A binder for this site on a RelE/ParE family toxin from Balneolaceae had to suit two kinds of chemistry: the positive charges of Arg42, Arg63 and Arg64, and a largely nonpolar surface including Trp20, Tyr21, Ile24, Phe65 and Pro66. Every structure and outcome below was computed, and none was measured.

Target sequence: MKLILFTGAAREDYQEAKKWYSEIDQHLGEHFESSIDHALRRVLENPVQFPIVSGDTRKALVRRFPFSVFYIIDEFNIVITAILHHRRNPKHQNR

Starting antibody Fv: VH: EVQLEESGPELVRPGTSVKISCKASGYTSTDDLLGWVKQRPGHGFEWIGDIDISDGDTTNNEKFRGKAILTADTSSSTAYMQLSSLTSEDSAVYFCARTNDEDLPLDYWGQGTSVTVSS VL: DIVLTQAAFSNPVTLGASASISCRSSKSDLRFSDDSLFYWYLQKPGQSPQLLIYQLTNRASGAPDRFSGSGSGTDFTLRISRVEAEDVGVYYCAQYYGIIYTFGGGTKLEIK

Predicted structure:
């Protein structure tokens, strides 16, 4: 099956959000991580199930958190390009 | 249109359990979550937790761990909440409400189920 | 823990006048955007709550356009232009931080 790869920007997005929730409550940070893992498993199971939102970039919602995982599908990989809060300007989603 | 129909009023004794229901109807997304909210005079609204009816996944407010158990029946689009070891502090109106993963509002509310715990 | 503080009663207002209802959060929502997952609900007597405002400023479907939300930092306001008798009820602010909703104590709108 395809491999999940994170861009540097997406890794920073993930780390910043997890840190923010963990500072509120450690269990909330763990829930955020689990919800991201859940979204990634759904992407792996069927990469085309989620809608294209710009160019070739697709958006998967993160359960219970106001975040989305943004990704593109490559021949051998699924590349996570961003993990963004929904109130962010959509143009930032092209990073 | 989305409608949430809750079960009727409950008059119960302390130390017992009660199970109330919330049936969703109309056009709903399979990604929607059904939440439960407690309303008591003087205490405002308290969030209890939510359930994804499609797979039974739940999250509870820590304050209600052990008190409230959330379950669902996917085939009937019905969520349930069981309250255990009832005390007078559990006397309240319990609302179910729908949210979604995009904007996360409580945009549709049931009519509320009154639970009265009396000796 | 996040606490939302509201006065229990608004200043009395005459029909047709403007009203404001305030809500203060114990935590600033600055890290991810100037916007917050902040909501206003109305509970009319004997009814379930209804959503008026989501994401700080967006009117919910069915909310009259005389309702508007604003705020920044820890201070949030619901404004009601041209108050009508049907606006009577208790107004609740709410904030969402992943899996957790927190509600204010509610402000009763009074018409004199």
């Amino acid at each position: 099956m395809k491999l999940i790869l994170f861009t540097g920007a997406a890794r920073e997005d993930y780390q910043e959000a997890k840190k923010w929730y963990s500072e509120i409550d450690q269990h909330l940070g763990e829930h955020f991580e689990s919800s991201i893992d859940h979204a990634l498993r759904r992407v792996l199971e069927n990469p085309v199930q989620f809608p294209i939102v710009s160019g070739d970039t697709r958006k998967a919602l993160v359960r219970r958190f106001p975040f989305s995982v943004f990704y593109i599908i490559d021949e051998f990989n699924i590349v996570i390009t961003a993990i963004l809060h929904h109130r962010r300007n959509p143009k930032h989603q092209n990073r | 249109e989305v409608q949430l129909e809750e079960s009727g009023p409950e008059l119960v004794r302390p130390g017992t359990s009660v199970k109330i229901s919330c049936k969703a109807s109309g056009y709903t997304s399979t990604d929607d979550l059904l939440g439960w909210v407690k309303q008591r005079p003087g205490h405002g609204f308290e969030w209890i937790g939510d359930i994804d009816i499609s797979d039974g996944d739940t999250t509870n407010n820590e304050k209600f761990r052990g008190k409230a158990i959330l379950t669902a029946d996917t085939s009937s689009s019905t969520a349930y909440m069981q309250l255990s070891s009832l005390t007078s502090e559990d006397s309240a109106v319990y609302f179910c409400a729908r949210t979604n993963d995009e904007d996360l509002p409580l945009d549709y509310w049931g009519q509320g189920t009154s639970v009265t715990v009396s000796s | 823990d996040i606490v939302l503080t509201q006065a229990a009663f608004s200043n009395p207002v005459t029909l047709g006048a403007s009203a404001s209802i305030s809500c203060r959060s114990s935590k600033s929502d600055l890290r991810f955007s100037d916007d917050s997952l902040f909501y206003w609900y109305l509970q009319k007597p004997g009814q379930s709550p209804q959503l008026l405002i989501y994401q700080l400023t967006n009117r919910a479907s069915g909310a009259p356009d005389r309702f508007s939300g604003s705020g920044s930092g820890t201070d949030f306001t619901l404004r009601i232009s041209r108050v009508e008798a049907e606006d009577v009820g208790v107004y609740y602010c709410a904030q969402y931080y992943g899996i957790i909703y927190t509600f204010g104590g509610g402000t009763k709108l009074e018409i004199k």

Heavy- and light-chain residues carry the prefixes H: and L:, and target residues carry none. Numbering is sequential along each chain. Each trial was built on and compared with the baseline, the best design up to that point.

## Trial 1: H:57 and L:31

Changing H:aspartate 57 to serine and L:arginine 31 to asparagine ranked lower. In CDR-H2, serine kept the backbone hydrogen bond to Arg64 but lost the salt bridges to Arg63 and Arg64. In CDR-L1, a marginal contact with Glu16 gave way to packing against Trp20. The lost charge pairing was the likelier cost, although H:Asp31 gained a salt bridge to Arg63.

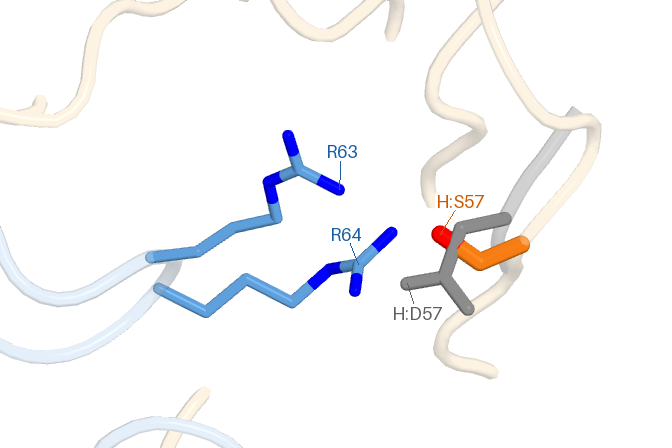
H:aspartate 57 to serine beside Arg63 and Arg64, with the old side chain gray, the new one orange and target residues blue. Dashes in these pictures mark polar contacts in a single prediction; the text follows the consensus of the predictions, so the two can differ.

## Trial 2: H:58 and L:31

Editing H:threonine 58 to serine and L:arginine 31 to tryptophan was predicted to be tolerated, with the rank about unchanged. Either residue at H:58 only grazed Arg64. Tryptophan lay against Glu16 and Trp20, and L:Tyr97 gained a backbone hydrogen bond with Tyr21, but these additions brought no net benefit. The starting design remained the baseline.

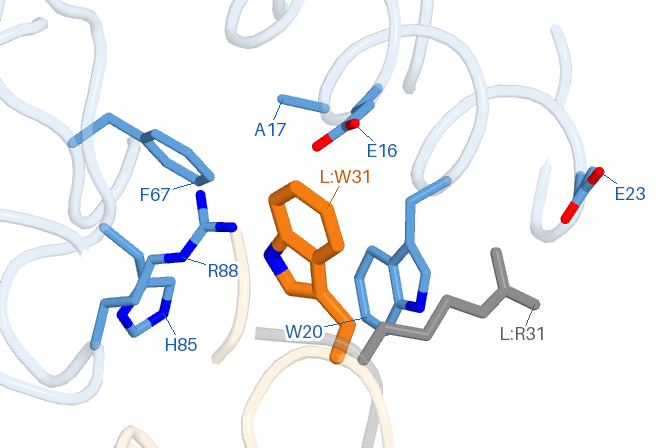
L:arginine 31 to tryptophan, with Glu16, Trp20 and neighboring target residues.

## Trial 3: L:29 and L:32

With L:aspartate 29 to methionine and L:phenylalanine 32 to tyrosine, computed binding stayed about level. Phenylalanine had nestled among Ala17, Trp20, Phe67 and His85, whereas the more polar tyrosine lay against Arg88. L:Asp35 also lost its salt bridge to Arg87. Methionine's firmer contact with Trp20 may have compensated. Neither edit was kept.

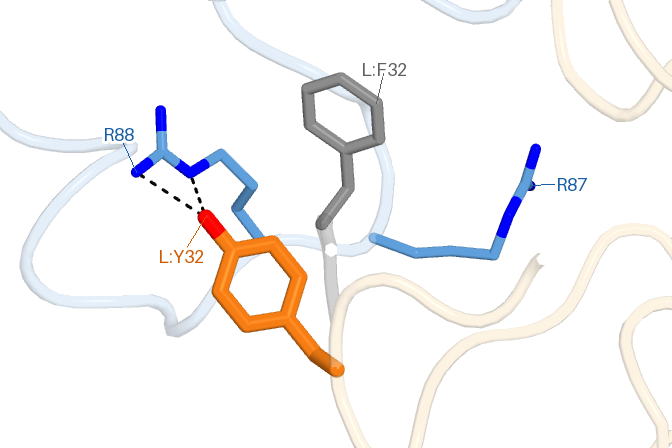
L:phenylalanine 32 to tyrosine near Arg87 and Arg88, with the old binder laid onto the new pose.

## Trial 4: H:102 and L:35

Computed binding went up with H:glutamate 102 to isoleucine and L:aspartate 35 to valine. In CDR-H3, glutamate had formed a salt bridge to Lys59 and a backbone hydrogen bond with His86; isoleucine instead rested against Arg64, Phe65 and Pro66. Valine replaced a salt bridge to Arg87 with packing against His85 and Arg87. Burying nonpolar surface apparently outweighed these ion pairs and H:Asp101's lost contacts with Leu61, Arg63 and Arg64. Both edits entered the baseline.

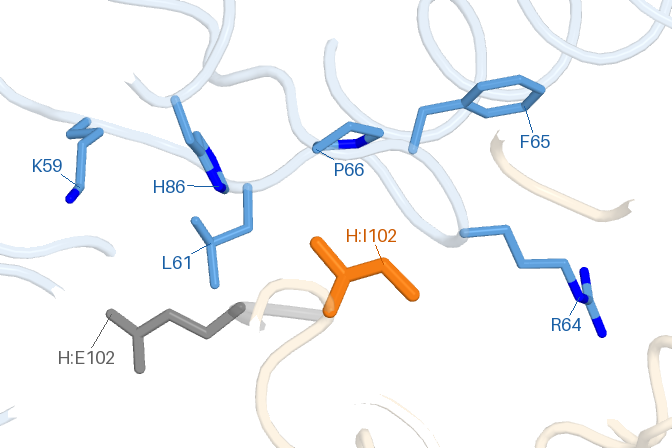
H:glutamate 102 to isoleucine, with Lys59, Arg64, Phe65, Pro66 and His86.

## Trial 5: L:31 and L:99

The edits L:arginine 31 to aspartate and L:isoleucine 99 to glutamine were predicted to be advantageous. Arginine had only brushed Trp20, while aspartate lay against Tyr21 and hydrogen-bonded to it and His85. In CDR-L3, glutamine preserved packing with Leu28, His31 and Arg64, reached Phe65 and hydrogen-bonded to His31. The pose shifted, bringing hydrogen bonds from H:Thr59 to Arg64 and from H:Asp101 to His86. Better-matched polar partners plausibly explained the gain, and both edits were carried forward.

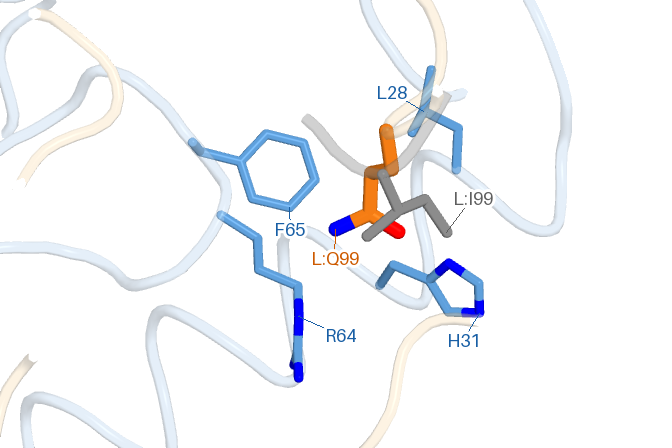
L:isoleucine 99 to glutamine among Leu28, His31, Arg64 and Phe65.

## Trial 6: H:100 and H:103

Taking H:asparagine 100 to phenylalanine and H:aspartate 103 to asparagine made the design less likely to bind, by the model. Phenylalanine remained at the fringe of Leu61, and the new asparagine retained the hydrogen bond and packing with His86. The losses lay elsewhere, in L:Asp31's packing with Tyr21 and L:Gln99's with His31, suggesting an indirect disturbance.

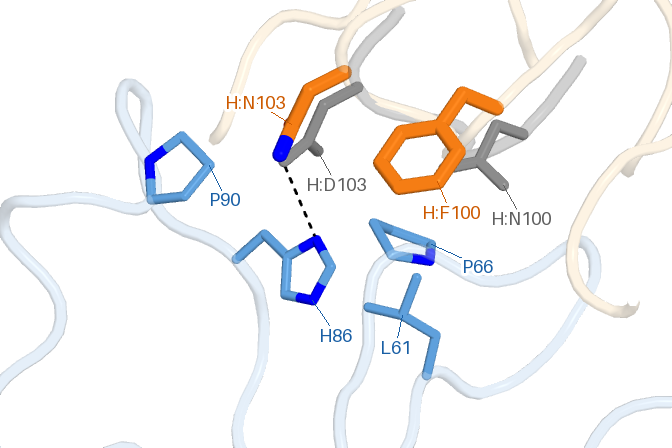
H:aspartate 103 to asparagine and H:asparagine 100 to phenylalanine, with Leu61, Pro66, His86 and Pro90.

## Trial 7: L:31 and L:96

Combining L:aspartate 31 to glutamate with L:tyrosine 96 to asparagine ranked far lower. No reliable complex was predicted. Aspartate had hydrogen-bonded to Tyr21 and His85, and tyrosine to the Arg64 backbone. Lengthening the first side chain or shortening the second could have put those bonds out of register.

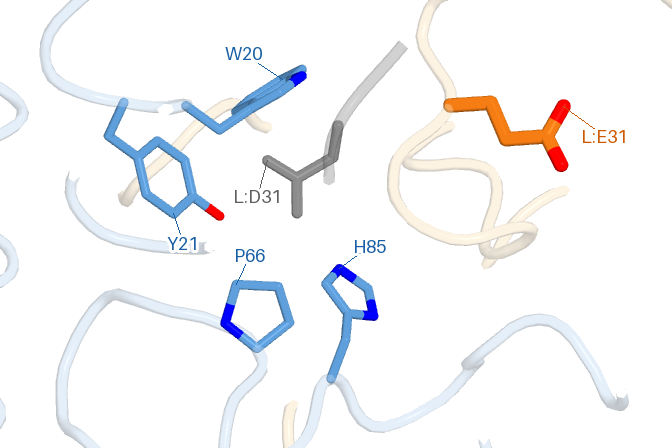
L:aspartate 31 to glutamate near Trp20, Tyr21 and His85, with the variant laid onto the earlier design's pose.

## Trial 8: L:31 and L:97

Computed binding went down sharply after L:aspartate 31 to serine and L:tyrosine 97 to threonine. Serine lost the hydrogen bonds to Tyr21 and His85 and merely skimmed Trp20. Threonine gave up the ring's contact with Ile24 for faint ones with Tyr21, Leu28 and Phe65. Both replacements were smaller and may have left this face underfilled.

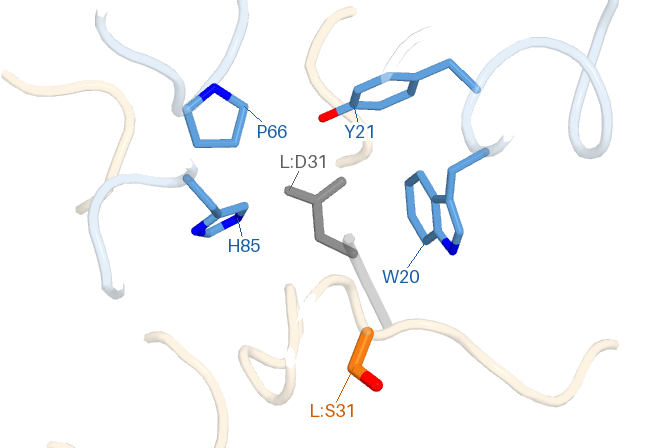
L:aspartate 31 to serine, with Trp20, Tyr21, Pro66 and His85.

## Trial 9: H:33 and H:103

The pairing of H:leucine 33 to serine with H:aspartate 103 to tyrosine was predicted to be severely damaging. The binder could not be placed with confidence. In the baseline, the CDR-H1 leucine lay against Arg64 and the aspartate hydrogen-bonded to His86. Lost nonpolar support for Arg64 and crowding near His86 were both possible causes.

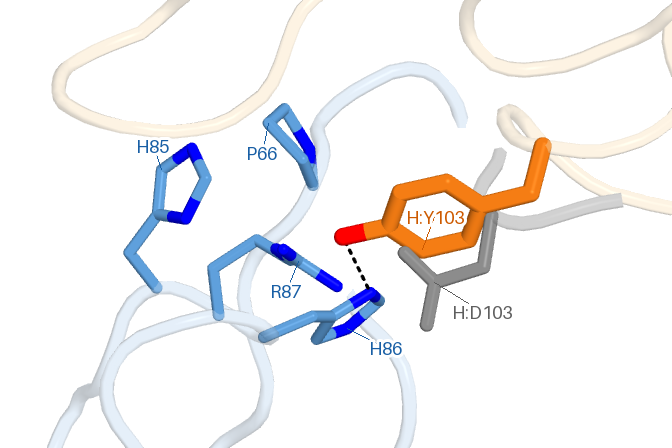
H:aspartate 103 to tyrosine, with Pro66, His85, His86 and Arg87.

## Trial 10: H:55 and L:97

A variant carrying H:aspartate 55 to histidine and L:tyrosine 97 to leucine was far less likely to bind, by the model. Its placement was too uncertain to read contacts from. Histidine removed a negative charge that had paired with Arg63, and leucine removed the ring that had met Ile24; either could have mattered.

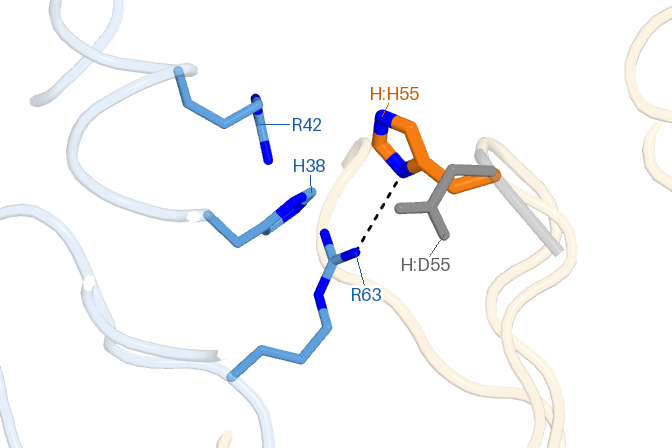
H:aspartate 55 to histidine near His38, Arg42 and Arg63.

## Trial 11: H:101 and H:102

Changing H:aspartate 101 to arginine and H:isoleucine 102 to tryptophan sent computed binding far down. No dependable pose emerged. Aspartate had touched Leu61 and hydrogen-bonded to His86, while isoleucine had fitted against Arg64, Phe65 and Pro66. The added bulk, with a positive charge facing an already basic surface, probably prevented that fit.

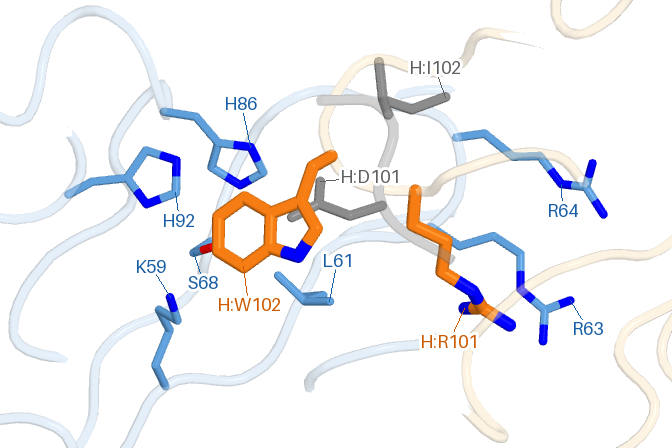
H:isoleucine 102 to tryptophan and H:aspartate 101 to arginine, with Lys59, Leu61, Arg63, Arg64 and His86.

## Trial 12: L:33 and L:97

The design with L:serine 33 to glycine and L:tyrosine 97 to phenylalanine ranked higher. Serine had lightly touched Arg88, Asn89 and His92, and glycine only Arg88. Phenylalanine met Ile24 as tyrosine had, so the hydroxyl appeared dispensable. The contacts did not explain the gain, though glycine may have eased the CDR-L1 backbone. Both edits joined the baseline.

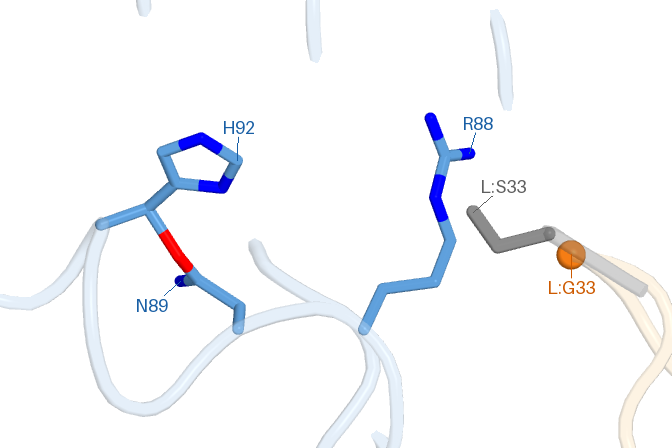
L:serine 33 to glycine beside Arg88, Asn89 and His92.

## Trial 13: H:58 and L:60

Editing H:threonine 58 to lysine and L:alanine 60 to glycine ranked lower. Position H:58 stayed peripheral to Arg64, and L:60, in CDR-L2, made no lasting target contact in either form. L:Gln99 drew away from Leu28, while L:Tyr96 gained packing with Arg64. A positive charge near Arg64 may have been unfavorable, but the contacts gave no clear cause.

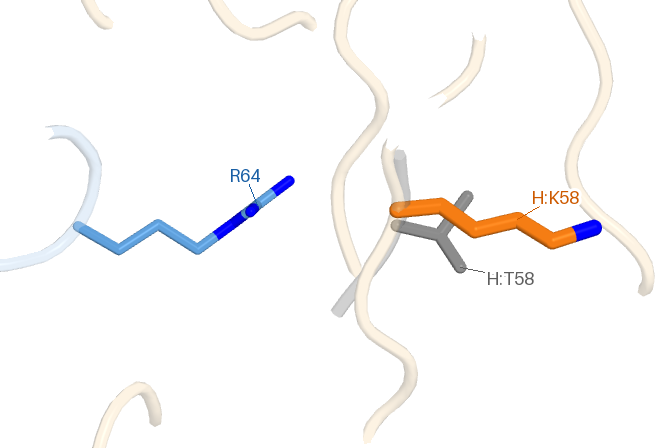
H:threonine 58 to lysine near Arg64.

## Trial 14: H:31 and L:96

Together, H:aspartate 31 to leucine and L:tyrosine 96 to glutamine were predicted to be highly damaging. Leucine kept contact with Leu61 but forfeited the salt bridge to Arg42. Glutamine only grazed Arg64 and Pro66, without tyrosine's hydrogen bond to the Arg64 backbone, and H:Asp101 lost its bond to His86. Losing polar anchors on both chains probably accounted for the drop.

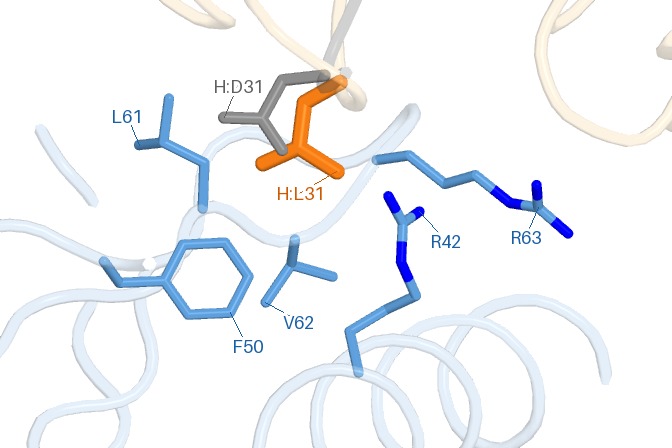
H:aspartate 31 to leucine, with Arg42, Phe50, Leu61 and Arg63.

## Trial 15: H:33 and L:98

Computed binding went down with H:leucine 33 to arginine and L:glycine 98 to lysine. Arginine still lay against Arg64 but brought positive charge close to it and Arg63. Arg64 lost its salt bridge with H:Asp50, its backbone hydrogen bond with H:Asp57 and its packing with H:Thr59. Where glycine had just brushed Leu28, lysine reached Ile24 and formed a salt bridge with Asp25, apparently too little to offset the repulsion.

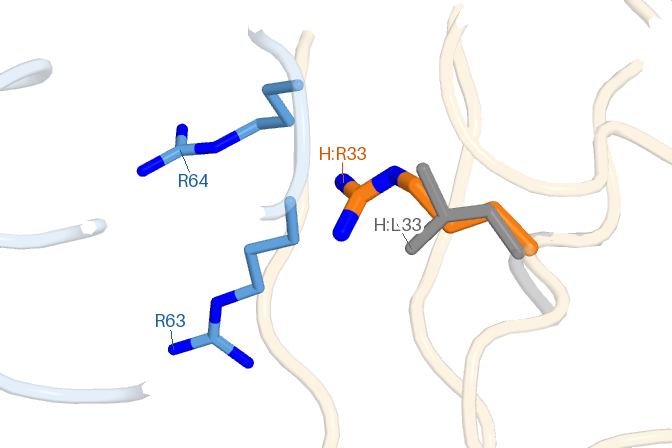
H:leucine 33 to arginine beside Arg63 and Arg64.

## Trial 16: H:57 and L:96

With H:aspartate 57 to glutamate and L:tyrosine 96 to serine, the design ranked far lower. The model found no trustworthy binding arrangement. Glutamate preserved the charge that had engaged Arg63 and Arg64 but changed its reach, and serine was probably too short to replace tyrosine's bond to the Arg64 backbone.

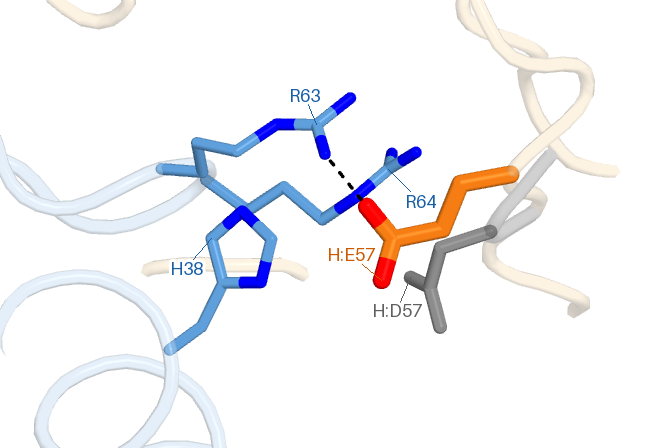
H:aspartate 57 to glutamate near His38, Arg63 and Arg64.

## The final design

The best design overall came from trial 12 and carried H:Ile102, L:Asp31, L:Gly33, L:Val35, L:Phe97 and L:Gln99. It ranked far higher than the start, and its interface was predicted with confidence.

Final sequence: VH: EVQLEESGPELVRPGTSVKISCKASGYTSTDDLLGWVKQRPGHGFEWIGDIDISDGDTTNNEKFRGKAILTADTSSSTAYMQLSSLTSEDSAVYFCARTNDIDLPLDYWGQGTSVTVSS VL: DIVLTQAAFSNPVTLGASASISCRSSKSDLDFGDVSLFYWYLQKPGQSPQLLIYQLTNRASGAPDRFSGSGSGTDFTLRISRVEAEDVGVYYCAQYFGQIYTFGGGTKLEIK

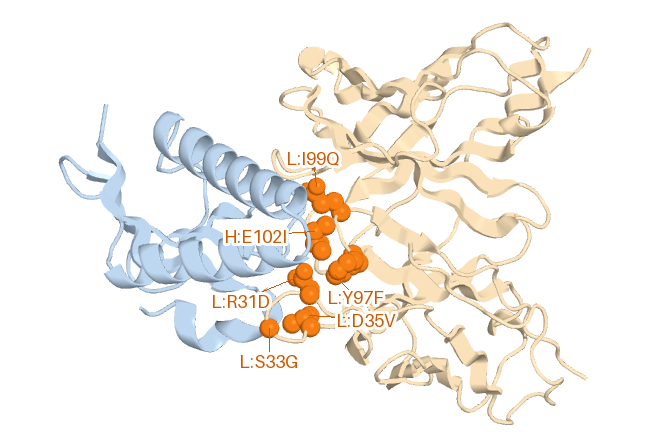
The whole final complex, with the target pale blue, the binder pale orange and side chains differing from the start as orange spheres.

## What the predictions favored

Because edits came in pairs, these preferences remained inferences. The predictions favored short acidic side chains facing the target's arginines: H:Asp31 for Arg42, and H:Asp50, H:Asp52, H:Asp55 and H:Asp57 for Arg63 and Arg64. Arg64 was further held by H:Leu33, H:Thr59 and L:Tyr96, and every variant replacing that tyrosine ranked far lower.

Nearby, compact nonpolar residues were favored, with H:Ile102 against Phe65 and Pro66 and L:Val35 against His85 and Arg87, even at the expense of salt bridges. Aromatic rings suited L:97 beside Ile24 and L:32 beside Trp20. Hydrogen-bonding side chains suited the target's polar rings: L:Asp31 for Tyr21 and His85, L:Gln99 for His31, and H:Asp101 and H:Asp103 for His86.

The predictions argued against positive charge near Arg63 and Arg64, bulkier residues at H:100 to H:103, removing the rings at L:96 or L:97, and assuming that glutamate could stand in for a well-placed aspartate.